# Substitutions in a minibinder against an archaeal dephospho-CoA kinase

How do you bury nonpolar side chains when charged residues and backbone polar groups sit right beside them? That is the problem at this site on the GTP-dependent dephospho-CoA kinase of *Hyperthermus butylicus*, and the starting point is a helical binder of 67 residues. The structures and binding effects below come from a prediction model, so read them as plausible estimates that nobody has measured.

Target sequence: MYHLFHSRLCLPQGLRSLLAQRMPAAKLLPNDSAVAAYARHRRVVAVGDRVSETLIRHGVKPWVMVFDCVEARRDKTCPSIPEGYAILRTRNERSTVEPGAVEVIRKALRQGHTVVRVDGEEDLLALPALLYGDVGSVVLYGLPGKGVVAAAVNREAKLLAMRVLEFFEPC

Starting binder: MSDREKELRRIKKVGNKLMERAKERGEDPEVISEIFKSIYELYEELKNGMSIEEAKKKLKEIQEKYQ

Co-folded model of the target and the binder:
């Protein structure tokens, strides 16, 4: 597995088509109330500004949050960071999975109660979150126009994440 | 790069192209998933010792099925 991330990985267009759909066996949560209810009693890795903000607004504290929000942006509400959370920072270019970002995700998953602030785009980091997340946790990410996907971290999800990442192109 | 590594790369490139074209044609999302599964299984078989000639033959069969 460590050899997957020895260089930056770029998402080829064919895999983008695959990733535009909900993960097999994942739940689609249609609204904020459903998202909060689902998350309240689970170990959650939240990937994305919107899903993170929804959880925090509803009093749900994720194990890890991954988002790119910049506090200075006038037109965007950033998730509030709960007291006691660590903040890790990393770069992840659009349409990529960067090795440095993967290592930061792994650290966040090990320690918990951690925000990963991403310079770039964070959405593909749901894949390393699935691959390295603890069995029994759940990754929540947004699917534009459809809602929030809840992908349980289990052996099948880890295998799928690994297989998809293996088909990225070094760049 | 070895001939085996070259063919592994080719399988990935062909698989990505088939998925992209299926999306462009408006195929059901399940077809895109079927392409990925078929291509990944072949990729794994070649990694695990399938002959390069057999891999080329099977890749051609997948291309003909989904083109």
């Amino acid at each position: 597995m460590y050899h997957l991330f020895h260089s930056r990985l770029c998402l080829p267009q064919g895999l983008r088509s695959l990733l535009a759909q909900r993960m097999p066996a994942a739940k689609l949560l249609p609204n904020d109330s459903a998202v909060a209810a689902y998350a309240r009693h689970r170990r959650v890795v939240a990937v994305g500004d919107r899903v993170s903000e929804t959880l925090i607004r509803h009093g749900v504290k994720p194990w890890v949050m991954v988002f790119d929000c910049v506090e200075a942006r006038r037109d965007k509400t950033c998730p509030s960071i709960p007291e006691g959370y660590a903040i890790l920072r990393t770069r992840n270019e659009r349409s990529t999975v960067e090795p440095g970002a993967v290592e930061v995700i792994r650290k966040a998953l090990r320690q918990g109660h951690t925000v990963v602030r991403v310079d770039g785009e964070e959405d593909l980091l749901a894949l390393p979150a699935l691959l390295y997340g603890d069995v029994g946790s759940v990754v929540l990410y947004g699917l534009p126009g459809k809602g929030v996907v809840a992908a349980a971290v289990n052996r099948e999800a880890k295998l799928l994440a690994m297989r998809v990442l293996e088909f990225f192109e070094p760049c | 790069m070895s001939d085996r590594e070259k063919e592994l790369r080719r399988i990935k490139k062909v698989g990505n192209k088939l998925m992209e074209r299926a999306k462009e044609r408006g195929e059901d999302p399940e077809v895109i998933s079927e392409i990925f599964k078929s291509i990944y299984e072949l990729y794994e078989e070649l990694k695990n010792g399938m002959s390069i000639e057999e891999a080329k033959k099977k890749l051609k069969e997948i291309q003909e099925k989904y083109q």

Two target helices supply the nonpolar Leu15, Leu18, Val164 and Phe167, bordered by Arg163, Glu166 and a loop running from Gln21 to Pro24. The binder faces them with its first two helices. Each variant is compared with the template, meaning the best design so far.

## K12T/Y40E

Binder Lys12, in helix 1, hydrogen-bonds to the backbone of target Glu166, while Tyr40, in helix 2, bonds to the same residue and lies against Arg163. Both touch target Phe167. With K12T/Y40E, predicted binding weakens sharply, and no reliable pose emerges. Threonine probably lacks the reach, and glutamate trades a ring for negative charge near Glu166.

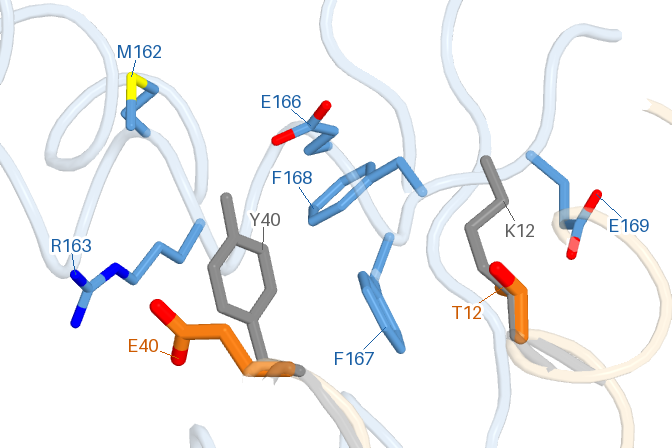
Y40E and K12T laid onto the template's pose near target Arg163, Glu166 and Phe167, with old side chains gray, new ones orange and target residues blue. Dashes in these pictures mark polar contacts in a single prediction; the text counts only contacts that most of the models share.

## M19L/I32F

Binder Met19 (helix 1) rests on target Gly14 and Leu15, and Ile32 (helix 2) on target Ser17 and Leu18. Binding is evaluated for M19L/I32F, which is predicted to help. Both keep their partners, with Leu19 adding target Leu18 and Phe32 adding target Gln21. Fuller nonpolar packing seems to outweigh a lost hydrogen bond between binder Pro29's backbone and Gln21. The pair becomes the template.

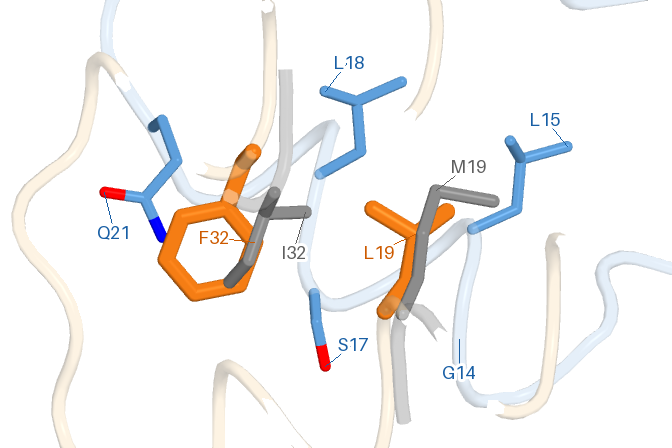
M19L and I32F beside target Gly14, Leu15, Ser17, Leu18 and Gln21.

## K12Y/L19W

Binder Lys12 meets target Glu166 and Phe167, and Leu19 covers target Gly14, Leu15 and Leu18. The K12Y/L19W variant is a much weaker predicted binder than the template, and its placement is uncertain. Either ring could be too bulky for a spot so near the target backbone.

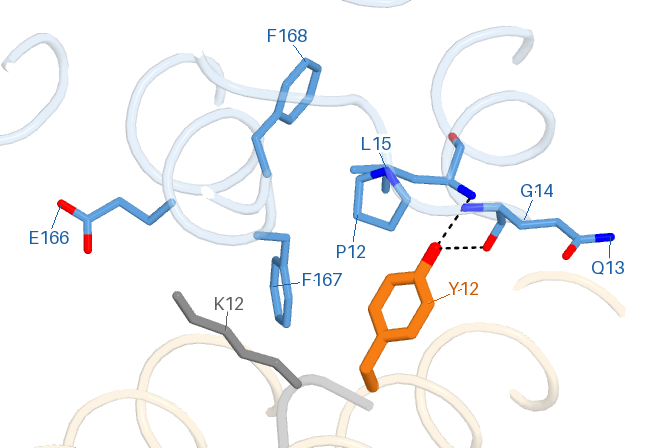
K12Y near target Pro12, Leu15, Glu166 and Phe167.

## K12R/K23F

This pairs a substitution at binder Lys12, the backbone partner of target Glu166, with one at Lys23, which touches target Ser17 from helix 1. Here is the call for K12R/K23F: predicted binding is far down. Arg12 keeps target Phe167 but drops the hydrogen bond, and Phe23 still meets Ser17. Binder Asn16 and Leu19 lose their links to target Leu15, and binder Tyr43 leaves Glu166. Keeping the charge evidently doesn't guarantee the same geometry.

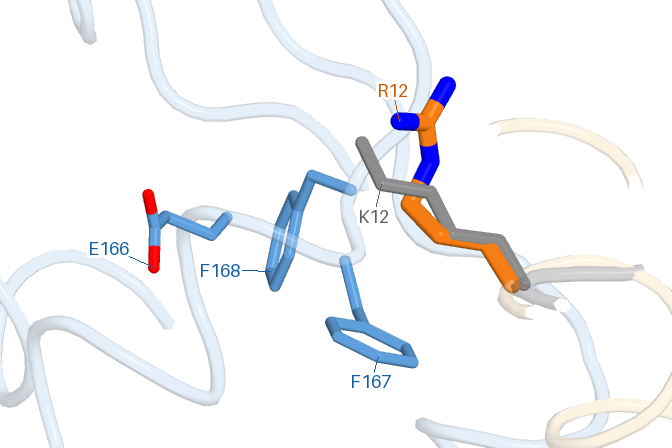
K12R beside target Glu166, Phe167 and Phe168.

## N16D/F32R

In the template, helix 1's Asn16 hydrogen-bonds to the backbone of target Gly14 and Leu15, and binder Phe32 covers target Ser17, Leu18 and Gln21. With N16D/F32R, modelled binding weakens drastically, leaving no dependable pose. Aspartate cannot donate hydrogen bonds as an amide does, and arginine brings charge to a leucine surface. Either could be responsible.

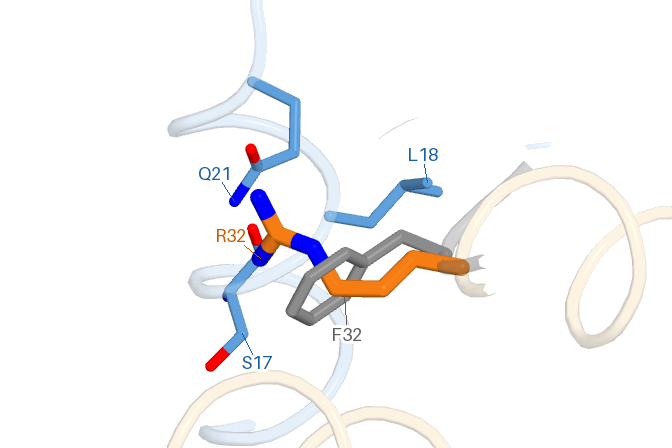
F32R superimposed on the template's pose by target Ser17, Leu18 and Gln21.

## E20G/F36W

Binder Glu20 (helix 1) touches target Gln13, while Phe36 (helix 2) sits among target Leu15, Leu18, Arg163, Val164 and Phe167. E20G/F36W is predicted to hurt binding. Trp36 keeps those neighbors, Gly20 only grazes target Gly14, and binder Tyr40 loses its hydrogen bond to target Glu166. The larger ring may nudge the helix, or glycine may loosen helix 1.

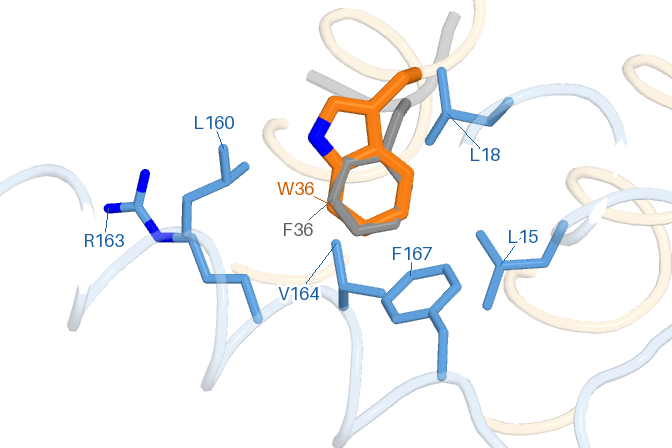
F36W among target Leu15, Leu18, Arg163, Val164 and Phe167.

## I39K/K47N

On binder helix 2, Ile39 leans on target Phe167 and Lys47 forms a salt bridge with target Glu166. The I39K/K47N variant is expected to bind far more weakly than the template, and the model cannot place it confidently. It plausibly pays twice, by crowding a charge against a ring and by giving up an ion pair.

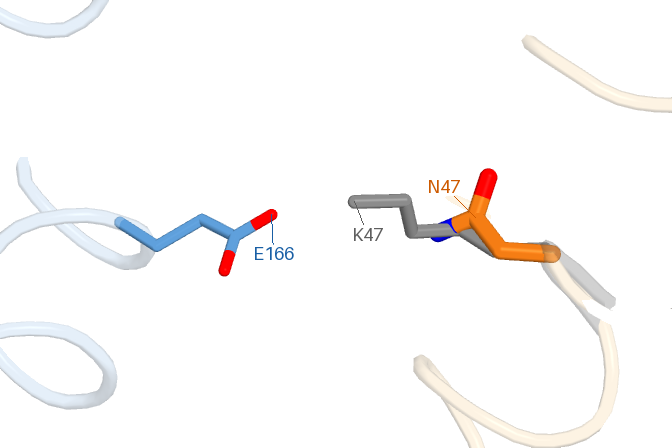
K47N laid onto the template's pose near target Glu166.

## N16D/S33Y

Binder Asn16 bonds to the target backbone at Gly14 and Leu15, whereas Ser33, in helix 2, now only brushes target Leu18 and Pro24. The prediction for N16D/S33Y is that binding is steeply down, with no trustworthy pose. N16D has already appeared in a poor variant, so this says little about tyrosine.

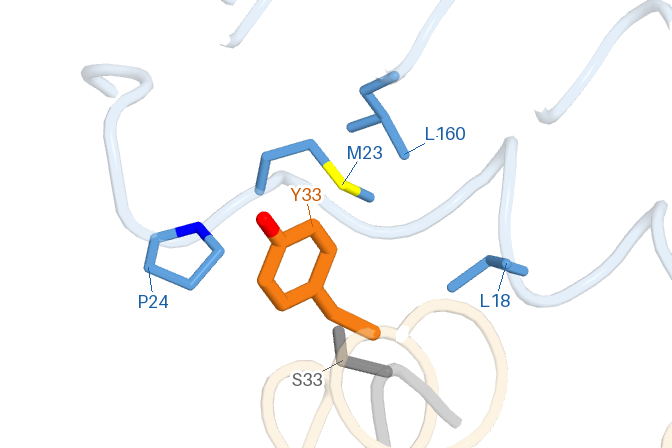
S33Y near target Leu18, Met23, Pro24 and Leu160.

## E20K/Y43H

Binder Glu20 contacts target Gln13, and Tyr43, in helix 2, lies across target Glu166 and Phe167. With E20K/Y43H, computed binding falls a long way, and the pose is unresolved. The smaller, more polar histidine may cover Phe167 poorly, though the charge reversal could also matter.

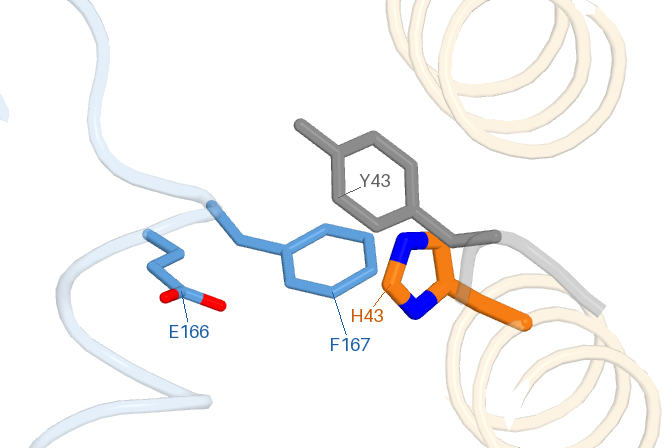
Y43H beside target Glu166 and Phe167.

## L19T/Y43Q

Binder Leu19 covers target Gly14, Leu15 and Leu18, while Tyr43 shields target Phe167 beside Glu166. Evaluation of L19T/Y43Q predicts severe harm to binding and yields no convincing complex. Both replacements are smaller and more polar, which likely strips cover from both target helices.

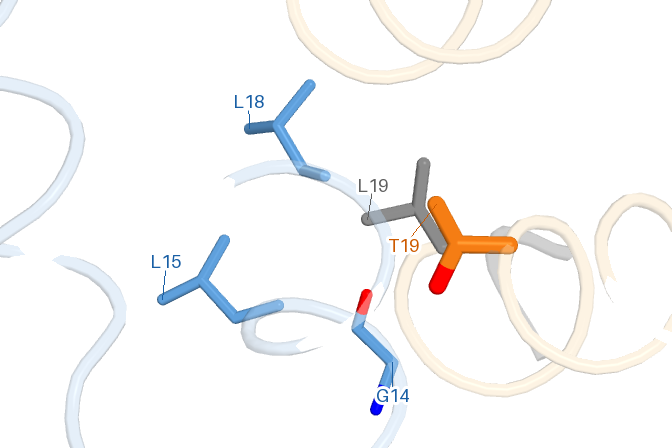
L19T overlaid on the template's pose at target Gly14, Leu15 and Leu18.

## E20M/K47E

Binder Glu20 sits against target Gln13, and Lys47 pairs with target Glu166. The E20M/K47E variant is predicted to be a far weaker binder than the template, without a settled pose. Turning a salt bridge into repulsion is the obvious suspect, although methionine's share is unknown.

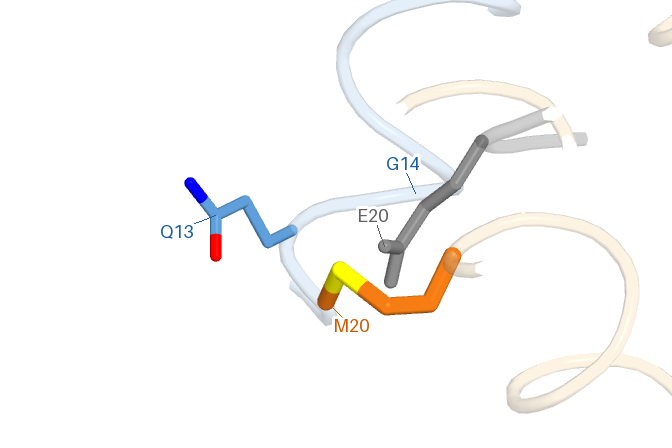
E20M near target Gln13 and Gly14.

## N16D/Y43W

The binder's Asn16 holds the backbone of target Gly14 and Leu15, and its Tyr43 contacts target Glu166 and Phe167. For N16D/Y43W, the call is that modelled binding is way down, and no pose is credible. Every N16D variant has fared this way, suggesting that a carboxylate suits this backbone poorly and leaving tryptophan's effect unclear.

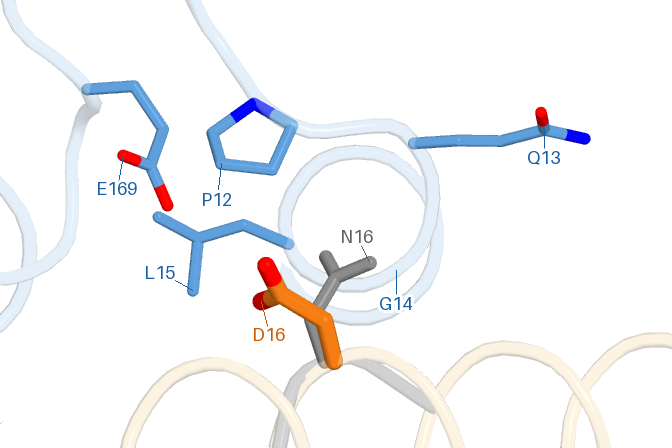
N16D placed on the template's pose near target Pro12, Gly14, Leu15 and Glu169.

## N16T/Y40N

Binder Asn16 hydrogen-bonds to target Gly14 and Leu15, and Tyr40 bonds to target Glu166 while touching Arg163 and Phe167. With N16T/Y40N, predicted binding weakens greatly. Thr16 merely skims target Pro12, Gly14 and Leu15, Asn40 retains only Arg163, and binder Tyr43 slips off Glu166. Both replacements look too short to maintain the hydrogen bonds.

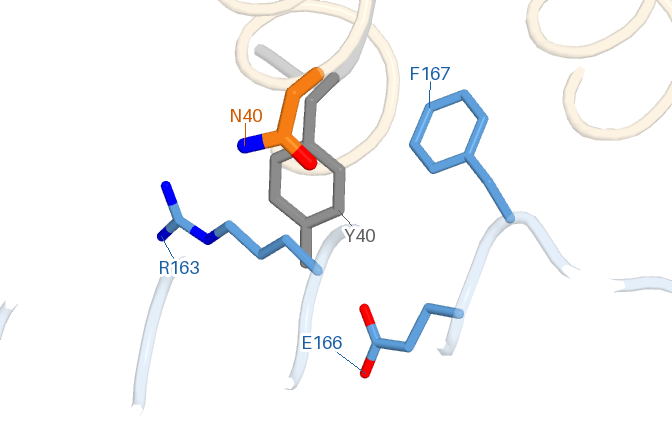
Y40N beside target Arg163, Glu166 and Phe167.

## K23S/F36L

Binder Lys23 touches target Ser17, and Phe36 bridges the target's helices, from Leu15 and Leu18 to Val164 and Phe167. When K23S/F36L is evaluated, it badly hurts predicted binding, and the docking is unreliable. Leucine may underfill a space that fits phenylalanine, but the serine could contribute too.

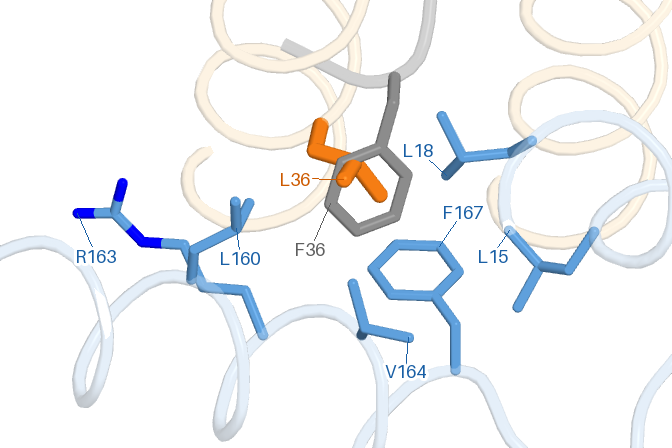
F36L among target Leu15, Leu18, Val164 and Phe167.

## P29G/S33W

In binder helix 2, Pro29 rests on target Gln21, and Ser33 hardly reaches target Leu18 and Pro24. The P29G/S33W variant is a stronger predicted binder than the template. Trp33 nestles against target Leu18, Met23, Pro24, Leu160 and Val164 and hydrogen-bonds to the backbone of Arg22, while Gly29 scarcely contacts Gln21. The indole probably drives the gain by filling a nonpolar hollow, though glycine is never tested separately. Both carry forward into the new template.

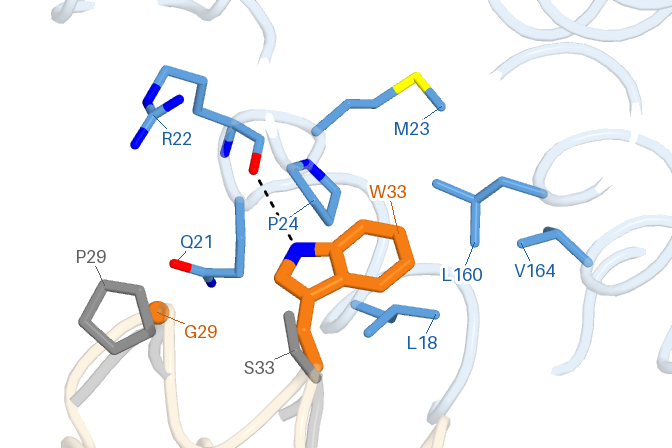
S33W and P29G near target Leu18, Gln21, Arg22, Met23, Pro24, Leu160 and Val164.

## K23N/K47R

Binder Lys23 still meets target Ser17, and Lys47 pairs with target Glu166. The call for K23N/K47R is that predicted binding is about flat. Asn23 keeps Ser17 and Arg47 keeps the salt bridge, though binder Tyr43 loses contact with Glu166. Either cation appears to serve at position 47. The template is unchanged.

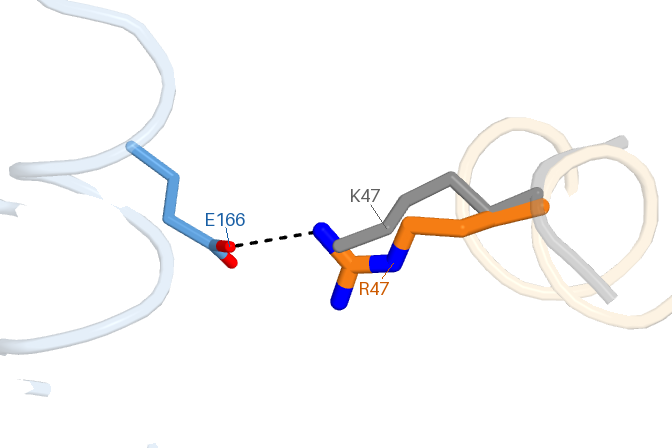
K47R beside target Glu166.

## N16T/K47I

Binder Asn16 now hydrogen-bonds only to target Leu15's backbone, and Lys47 bridges to target Glu166. With N16T/K47I, computed binding weakens. Thr16 rests on target Pro12, Ile47 finds no steady partner, and binder Tyr43 leaves Glu166. Binder Glu20 gains a hydrogen bond to target Gly14's backbone, and binder Glu44 no longer sits near the like-charged Glu166, but apparently these don't repay the lost polar links.

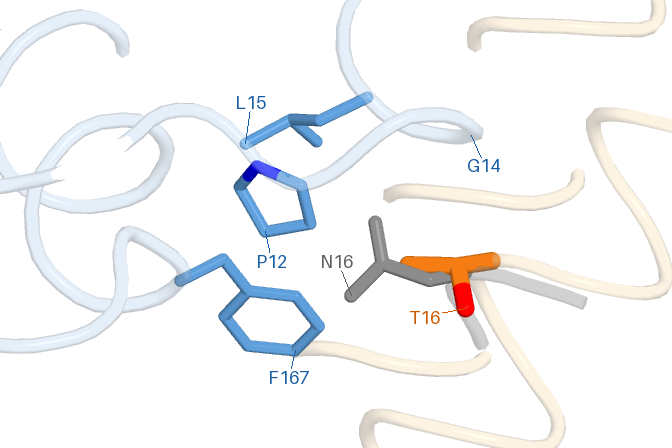
N16T near target Pro12, Gly14, Leu15 and Phe167.

## The resulting design

The best design is M19L/P29G/I32F/S33W. It has a confidently modelled interface and is predicted to bind far better than the starting binder.

Final sequence: MSDREKELRRIKKVGNKLLERAKERGEDGEVFWEIFKSIYELYEELKNGMSIEEAKKKLKEIQEKYQ

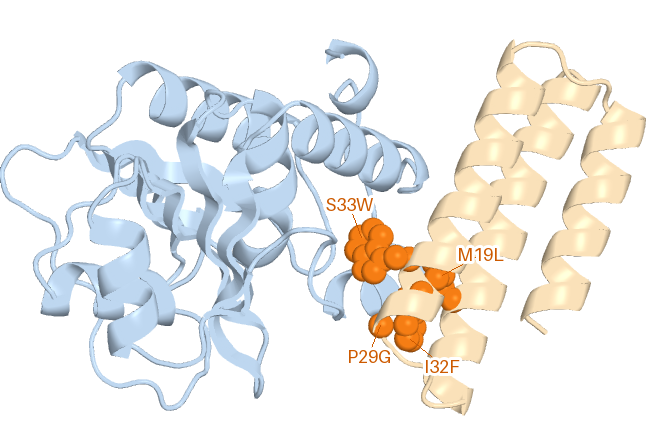
The final complex, with the target pale blue, the binder pale orange and side chains that differ from the start as orange spheres.

## What this target wants

The predictions favor a well-filled nonpolar center. Binder Leu19 and Phe32 gather around target Leu18, Phe36 spans the target's helices, and Trp33 fills the hollow by target Met23 and Pro24 while bonding to the backbone. Binder Ile39, Tyr40 and Tyr43 cover target Phe167.

Around that center, they favor polar groups with the reach to meet their partners: binder Lys12 and Asn16 for the target backbone, and Tyr40 plus lysine or arginine at 47 for target Glu166. Binder position 23 accepts asparagine, and the role of Glu20 remains unclear.

The modelling argues against acids at binder positions 16, 40 and 47, cations at 32 and 39, and polar replacements for Tyr43. Bulk seems useful only where there is room, since tryptophan at 19 or 36 comes with weaker predicted binding. All substitutions are tested in pairs, so these single-position preferences remain inferences.